# Substitutions in a nanobody against a PilZ domain-containing protein

The target was a PilZ domain-containing protein: MEHRLYRRRSIAISFRVYDDETGQFIGRIGDISKGGLLVYGPSRLPVDRLYRLRIDLPDDHGNPRSVKLIAKSMWSGRDTNPELFSTGFRLFELEKPDNSAALQALLSRFTVAFDEDDDH

The starting nanobody, numbered sequentially like the target, was: EVQLVESGGGVVQPGGSLRLSCAASGFIFRLGRMYWYRQAAGIERELIASILGDDIPTYVDSVKGRFTISRDNSENTMYLQMNSLRAEDTGLYYCAKLKFNPFRPPSLDDDSYYWGQGTLVTVSS

The predicted pose of the binder on its target:
């Protein structure tokens, strides 16, 4: 079994999203934009609600790491997969350095996972 | 810029098989939900299968057991293996990817998806 398989499992784990206030699992990241975050999860969320999202980004050695973002749920509805809901979040307070750094840390993990996944 | 390019369509007899490919670029392929749609002449586009990351795929009833959606993240390519083809499977097959907008939920008629140009599948004797 190759190192690639292990890295792919690690990358998949690193995109889980939680409500930092309650600890509730919200879902997995499905897309990200400059000001928004798409999350697929098990439940429809209230709309127009402000969240502190904790996003797990374990490092390559499995050490726990996470980033936190302020986001407002803009819409939430049933997905074409009937077991899933999708929620669109708008990111807030990105002018604050800690929040901007959190977004950049998240985006850099997408770049590593996307561009340089193996020896090719 | 998101680009989706389908290939693998052709003419087959009933009961035959085809494998469609969707080459994708311009987004983080392994995370996004992707779809196969088809459109027969005079009919609206029909969702037939979808896949999100490594999750279990979903299928509409008319293709369950005959079609298999899969993806290869190292090649940024989604596939549709079509077996036991029937005349009613004839149509133009599209791959699609959701165009995420944080302010608006997705809608088919509102340009909520990126679409390929389609690949034609003809099932005839």
């Amino acid at each position: 079994m190759e190192h690639r398989l292990y890295r792919r499992r690690s990358i998949a784990i690193s995109f889980r999203v939680y409500d930092d206030e309650t600890g509730q699992f919200i879902g997995r990241i499905g897309d990200i934009s400059k000001g928004g975050l798409l999350v697929y999860g098990p439940s429809r969320l209230p709309v127009d609600r402000l969240y502190r999202l904790r996003i797990d980004l374990p490092d390559d050695h499995g050490n726990p790491r996470s980033v936190k973002l302020i986001a407002k749920s803009m819409w939430s509805g049933r997905d074409t997969n009937p077991e899933l809901f999708s929620t669109g979040f708008r990111l807030f307070e990105l002018e604050k350095p800690d929040n901007s750094a959190a977004l950049q840390a998240l985006l850099s993990r997408f770049t590593v996972a996307f561009d340089e996944d193996d020896d090719h | 810029e998101v680009q989706l390019v389908e290939s693998g369509g052709g003419v087959v007899q009933p009961g035959g098989s085809l494998r469609l490919s969707c080459a994708a670029s311009g987004f983080i392929f392994r995370l996004g939900r992707m779809y196969w749609y088809r459109q027969a002449a005079g009919i609206e586009r029909e969702l037939i299968a979808s896949i999100l990351g490594d999750d279990i795929p979903t299928y509409v009833d008319s293709v369950k057991g005959r079609f298999t959606i899969s993806r290869d993240n190292s090649e940024n390519t989604m596939y549709l293996q079509m077996n036991s083809l029937r005349a009613e499977d004839t149509g133009l097959y599209y791959c699609a990817k959701l165009k995420f907008n944080p302010f608006r939920p997705p809608s088919l008629d509102d340009d909520s998806y990126y679409w390929g140009q389609g690949t034609l599948v003809t099932v005839s004797s």

All structures and binding effects described here, however plausible, were computed rather than measured.

## Design 1: Pro102Val

Pro102, in the binder's CDR3 loop, rested on target Gly36 and made a backbone hydrogen bond to target Trp75. The Pro102Val variant's predicted affinity seemed about the same as that of the starting design, which remained the running best. Valine kept both contacts and also reached target Phe89 and Arg90, so the proline ring appeared unnecessary for the hydrogen bond.

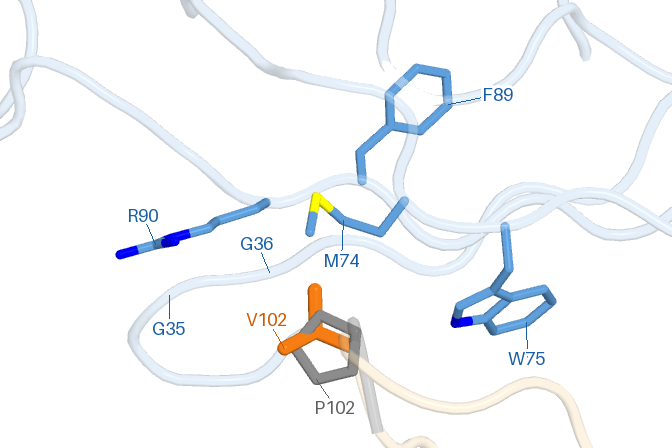
Pro102Val, with the old side chain gray, the new one orange, and target residues including Gly36, Trp75, Phe89 and Arg90 blue. In every panel, a dashed line is a polar contact in that particular model; a bond that most other predictions lack is treated as absent in the text.

## Design 2: Leu31Val

Leu31 in CDR1 lay against target Phe15 and Phe110. With Leu31Val, the complex was predicted to form about as readily, and the substitution was not kept. Valine touched both rings, suggesting that a smaller hydrophobic side chain sufficed.

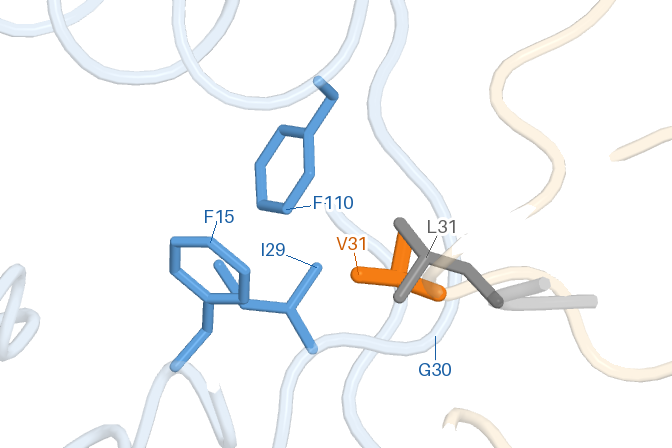
Leu31Val beside target Phe15 and Phe110.

## Design 3: Phe29Leu + Leu52Ile + Asn101Tyr + Arg104His

Phe29 in CDR1 grazed target Phe114, Leu52 in CDR2 met target Tyr40, and CDR3 residues Asn101 and Arg104 made backbone hydrogen bonds to target Trp75. For predicted binding, the combination was detrimental, and it was dropped.

Leu29 had no lasting contact, while the other three kept their partners. However, the binder shifted, and its Phe100 lost target Trp75 and Gly88. Poorer seating of CDR3 may explain the decline, though no single substitution could be blamed.

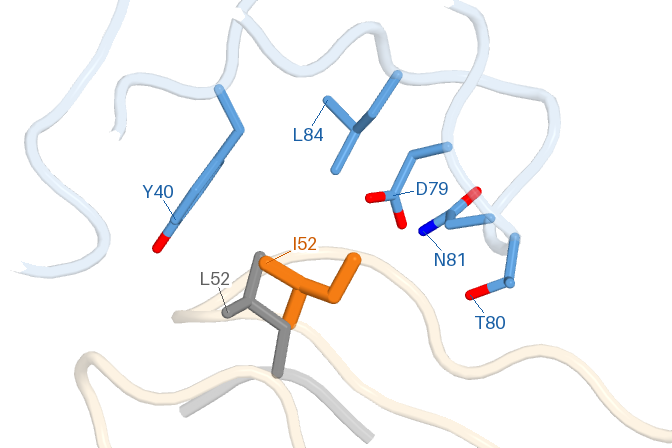
Leu52Ile near target Tyr40 and Leu84.

## Design 4: Ile28Thr + Asp54Val + Phe100Met + Phe103Leu

Ile28 in CDR1 touched target Phe110 and Phe114, while Asp54 in CDR2 had no stable partner. In CDR3, Phe100 sat among target Asp31, Gly36, Leu37, Leu38, Trp75 and Gly88, and Phe103 lay on target Met74 and Arg90. The variant's predicted affinity was roughly maintained, leaving the running best unchanged.

Thr28 hydrogen-bonded to the backbone of target Phe110 and touched neighbouring Thr111, and Val54 reached target Ile11. Met100 traded target Trp75 and Gly88 for Ile32, while Leu103 kept both partners. Gains and losses may have cancelled.

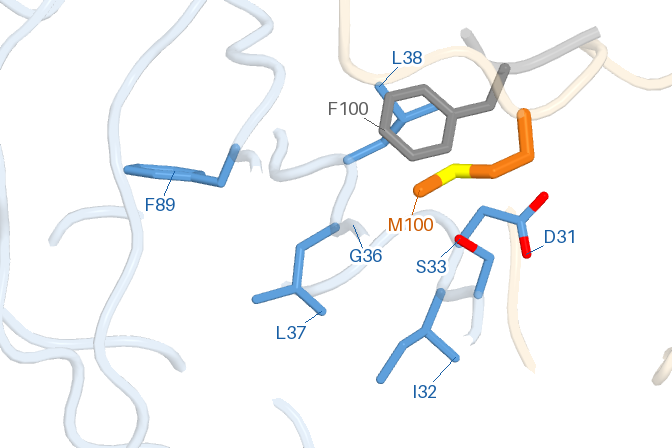
Phe100Met among target Asp31, Ile32, Gly36, Leu37 and Leu38.

## Design 5: Arg30Ile + Leu98Gly + Phe103Tyr + Ser107Thr

Arg30 in CDR1 brushed target Ile11 and Ala113. In CDR3, Leu98 skimmed target Asp31, Leu38 and Tyr40, Phe103 covered target Met74 and Arg90, and Ser107 had no regular contact. Predicted affinity appeared level with that of the running best, which stayed in place.

Ile30 grazed target Phe15, Gly98 grazed target Asp31, Tyr103 retained its partners and Thr107 remained free. Most of these positions were only lightly engaged, which probably explains their tolerance.

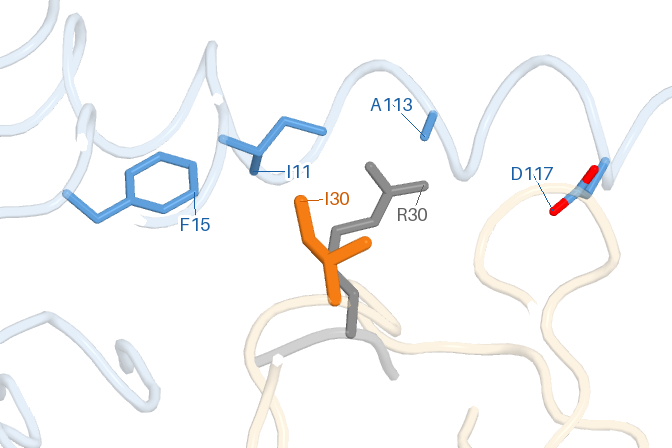
Arg30Ile with target Ile11, Phe15 and Ala113.

## Design 6: Phe100Trp + Asn101Phe + Pro102Val + Phe103Trp

This CDR3 stretch ran from the patch around target Leu38, past the hydrogen bonds with target Trp75, to target Met74 and Arg90. With all four substitutions, the complex was expected to form about as readily, and none was adopted.

Trp100 hydrogen-bonded to target Asp31, and Phe101 and Val102 preserved the backbone bonds, but Trp103 only brushed target Trp75. Binder Leu31 and Leu52 gained target Gly30 and Arg28, respectively. The added contacts may have offset the packing lost at position 103.

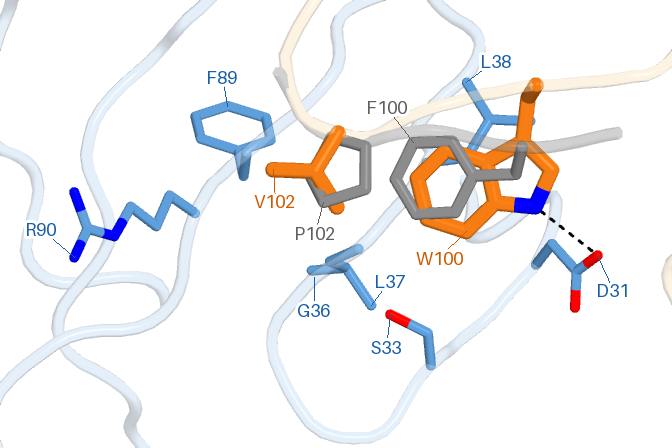
Phe100Trp and Pro102Val with target Asp31, Gly36, Leu38 and Arg90.

## Design 7: Ile28Thr + Phe29Ser + Leu31Phe + Phe100Met

The three CDR1 residues faced target Phe15, Phe110 and Phe114, while Phe100 occupied the patch around target Leu38. As far as predicted binding went, the set was neutral and was not retained.

The binder repositioned, with Thr28 making a backbone-to-backbone hydrogen bond to target Val112. Ser29 touched target Phe110, Phe31 met target Phe15 and Phe110, and Met100 covered much of the old phenylalanine's site. CDR1 apparently had more than one workable arrangement.

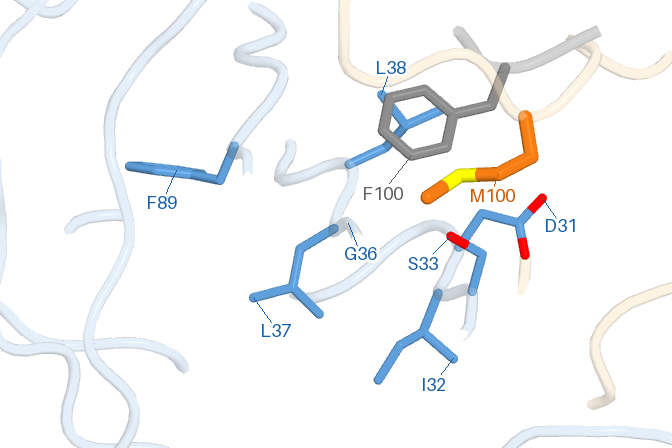
Phe100Met beside target Asp31, Ile32, Ser33 and Leu38.

## Design 8: Thr58His

Thr58 in CDR2 touched Asn81 in a target loop. The Thr58His variant's predicted affinity increased, and it became the running best. Histidine kept that contact and extended to target Pro82. Its flat, polar ring can lie against a proline while remaining compatible with a nearby asparagine, so broader packing on this loop was the likely benefit.

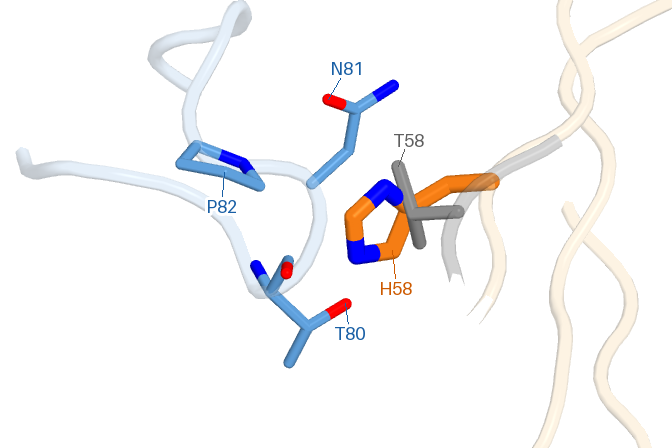
Thr58His against target Thr80, Asn81 and Pro82.

## Design 9: Leu31Lys

In the new running best, Leu31 leaned on target Phe110. The Leu31Lys variant seemed to have about the same computed affinity, so leucine stayed. Lysine touched target Phe15, Phe110 and Thr111, while the binder moved and its Ile28 lost target Phe110. Lysine's long hydrocarbon stem probably stood in for leucine.

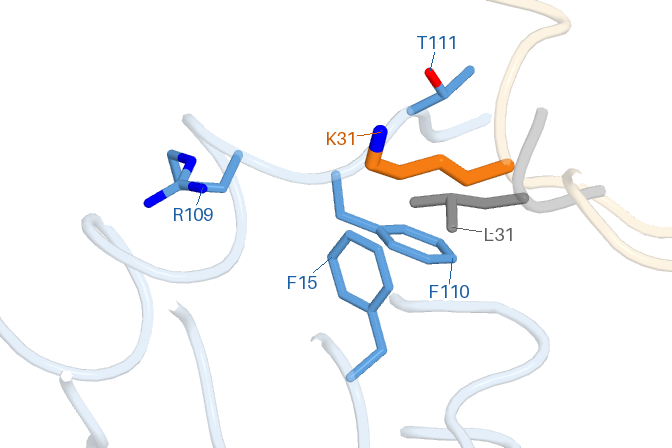
Leu31Lys near target Phe15, Phe110 and Thr111.

## Design 10: Pro106Tyr

Pro106 in CDR3 lay against target Trp75. With Pro106Tyr, the complex was predicted to form far less readily, and proline was retained.

Tyrosine still touched that tryptophan and added hydrogen bonds to target Asp79 and the backbone of target Thr80, so the contacts did not explain the loss. Proline restricts its backbone and may have held CDR3 in a useful shape. New hydrogen bonds also replace bonds to water and need not bring a net gain.

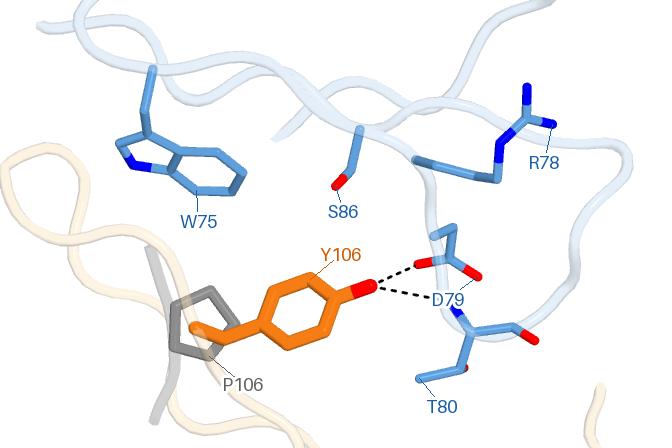
Pro106Tyr with target Trp75, Asp79 and Thr80.

## Design 11: Phe100Met

Binder Phe100 contacted target Asp31, Gly36, Leu37, Leu38, Trp75 and Gly88. For modelled binding, Phe100Met alone was neutral and was not carried forward. Methionine gave up target Trp75 and Gly88, added target Ser33 and kept the rest. The site therefore seemed to accept a large hydrophobic side chain with or without a ring.

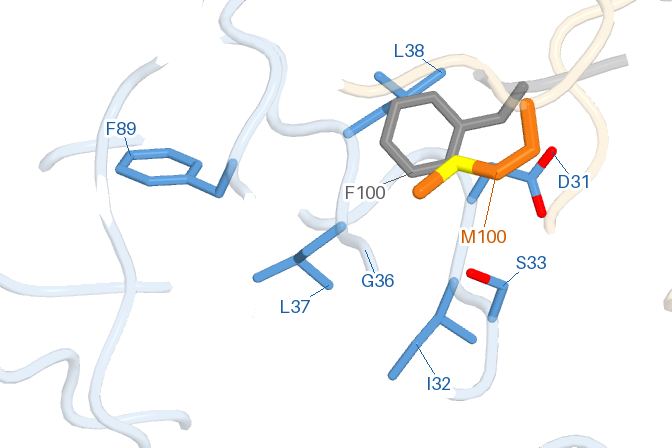
Phe100Met among target Asp31, Ser33, Gly36, Leu37 and Leu38.

## Design 12: Leu31Phe + Leu52Ile + His58Thr + Pro102Val

Leu31 touched target Phe110, Leu52 target Arg28 and Tyr40, His58 target Asn81 and Pro82, and Pro102 target Gly36 and Trp75. The variant's predicted affinity decreased, and it was set aside.

Phe31 and Val102 broadened their contacts, but Ile52 lost target Arg28 and Thr58 merely grazed target Asn81. Undoing the favorable histidine probably contributed, given design 8, and Leu52Ile may have added to the cost.

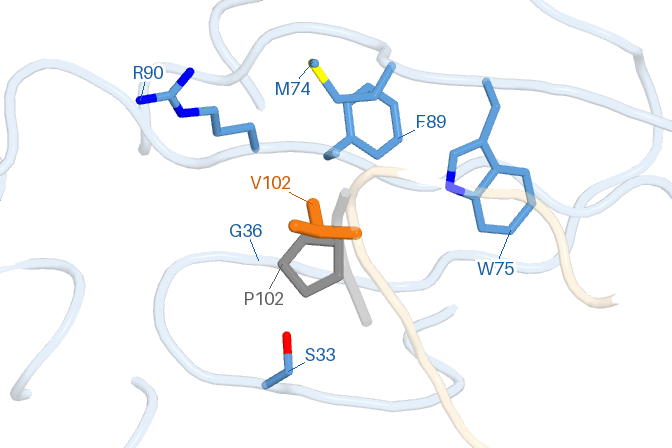
Pro102Val with target Gly36, Trp75 and Arg90.

## Design 13: Gly26Asn

Gly26 in CDR1 made no persistent contact with the target. The Gly26Asn variant's modelled affinity appeared to match that of the running best, and glycine stayed. Asparagine found no partner either. Binder Ile28 lost target Phe110, apparently at little cost.

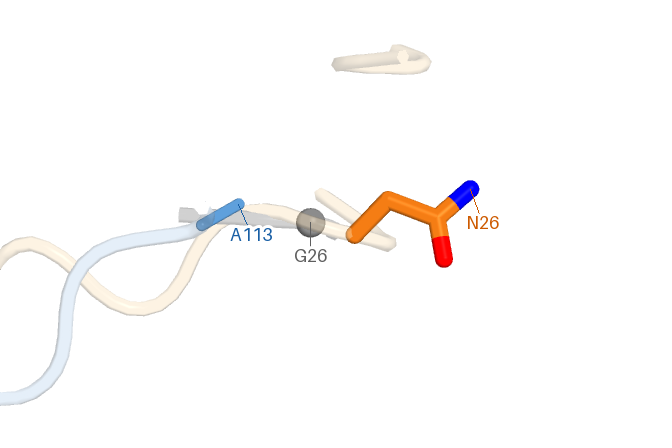
Gly26Asn with target Ala113.

## Design 14: Pro102Val

Pro102 still rested on target Gly36 and bonded through its backbone to target Trp75, now in a binder carrying His58. With Pro102Val, the complex was predicted to form more readily, making this the running best.

Valine preserved those interactions and added target Phe89 and Arg90, plausibly covering more surface with its branched side chain. Yet the same contacts had brought no predicted gain in design 1, so they could not be the whole explanation. The benefit may have depended on His58.

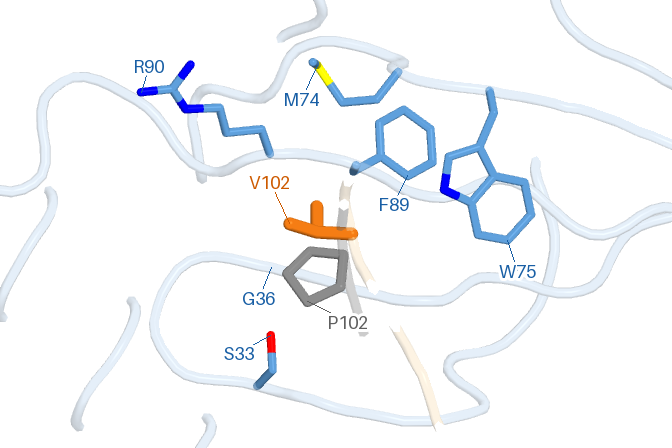
Pro102Val beside target Gly36, Trp75, Phe89 and Arg90.

## Design 15: Ile28Glu + Leu52Val + Phe103Leu + Arg104Trp

Ile28 met target Phe110 and Phe114, and Leu52 spanned target Arg28, Tyr40 and Leu84. Phe103 covered target Met74 and Arg90, while Arg104 made a backbone hydrogen bond to target Trp75. For predicted binding, this set was strongly detrimental and was discarded.

Glu28 kept only target Phe110, Val52 kept only target Tyr40, and Leu103 made just glancing contacts, although Trp104 preserved the backbone bond. Binder Leu31 and Phe100 also lost target Ile32 and Gly88, respectively. Thinner packing at several sites, with a charge placed beside an aromatic patch, was a likely cause.

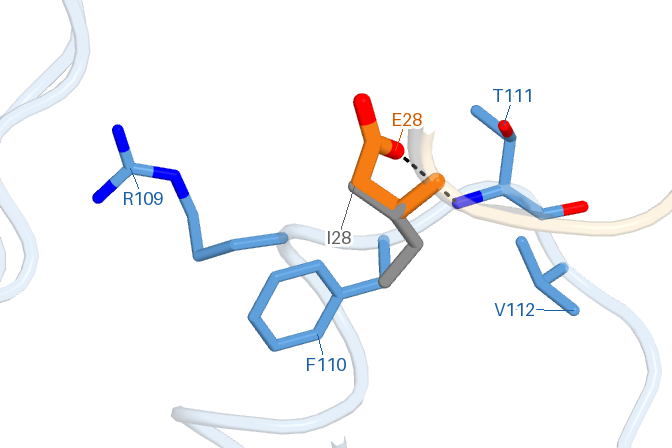
Ile28Glu near target Arg109, Phe110 and Thr111, with the old binder overlaid on the new pose.

## Design 16: Arg30Lys

Binder Arg30 now hydrogen-bonded to the backbone of target Arg109 and lay against target Phe110. The Arg30Lys variant's computed affinity was maintained, and arginine stayed. Lysine reproduced both interactions, presumably because it too carries a positive hydrogen-bond donor on a long stem.

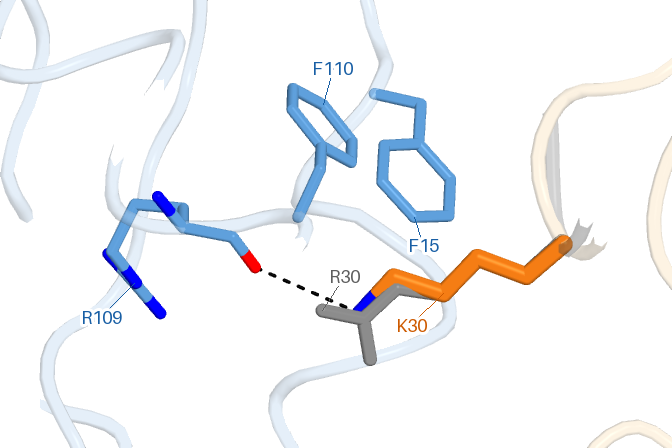
Arg30Lys beside target Arg109 and Phe110.

## Design 17: Phe29Asn + Leu31Ile + Ser107Thr + Leu108Tyr

Leu31 contacted target Phe15, Ile29, Gly30, Ile32 and Phe110, whereas Phe29 in CDR1 and Ser107 and Leu108 in CDR3 had no stable partners. The variant's predicted affinity appeared higher than that of the running best, and all four substitutions were kept.

Tyr108 hydrogen-bonded to target Asp79 and lay on target Thr80. Asn29 brushed target Thr111 and Val112, Ile31 held target Phe15 and Phe110, and Thr107 remained free. The binder shifted, its Ile56 gaining target Arg28 while its Ile28 and Phe100 lost target Phe114 and Gly88, respectively. Tyrosine's hydroxyl and ring offered a plausible source of the gain, but that substitution was never tested alone.

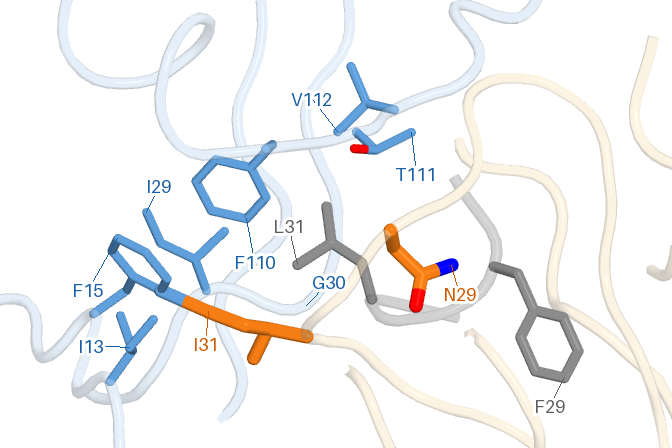
Leu31Ile and Phe29Asn with target Phe15, Phe110, Thr111 and Val112.

## Phe29Asn + Leu31Ile + Thr58His + Pro102Val + Ser107Thr + Leu108Tyr

Design 17 was the overall best, with a confidently modelled interface and far better predicted binding than the starting nanobody.

Its sequence was: EVQLVESGGGVVQPGGSLRLSCAASGFINRIGRMYWYRQAAGIERELIASILGDDIPHYVDSVKGRFTISRDNSENTMYLQMNSLRAEDTGLYYCAKLKFNVFRPPTYDDDSYYWGQGTLVTVSS

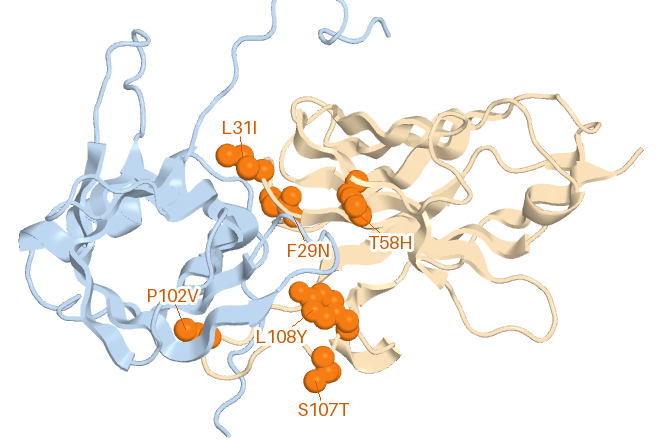
The final complex, with the target pale blue, the binder pale orange and side chains that differ from the start as orange spheres.

## What the target wants from a binder

The predictions favored a CDR3 arranged around target Trp75, with backbone hydrogen bonds from binder positions 101, 102 and 104 and packing from Pro105 and Pro106. Position 100 suited a large hydrophobic residue such as phenylalanine or methionine. Valine was preferred at 102 once His58 was present, and phenylalanine or tyrosine at 103 kept contact with target Met74 and Arg90.

They also favored engaging the target loop from Asp79 to Pro82, through histidine at binder position 58 and possibly tyrosine at 108. Binder Arg33, Asp55 and Lys97 formed salt bridges with target Asp79, Arg28 and Asp31, respectively, though their importance went untested. CDR1 was more forgiving, with position 31 accepting varied side chains that laid hydrocarbon against target Phe15 and Phe110.

The clearest substitution to avoid was Pro106Tyr, despite its extra hydrogen bonds. Leu52 also seemed worth keeping, since every design with isoleucine or valine there had lower predicted affinity, although always alongside other changes. Finally, the predictions disfavored the combination that trimmed several hydrophobic contacts while placing glutamate beside target Phe110.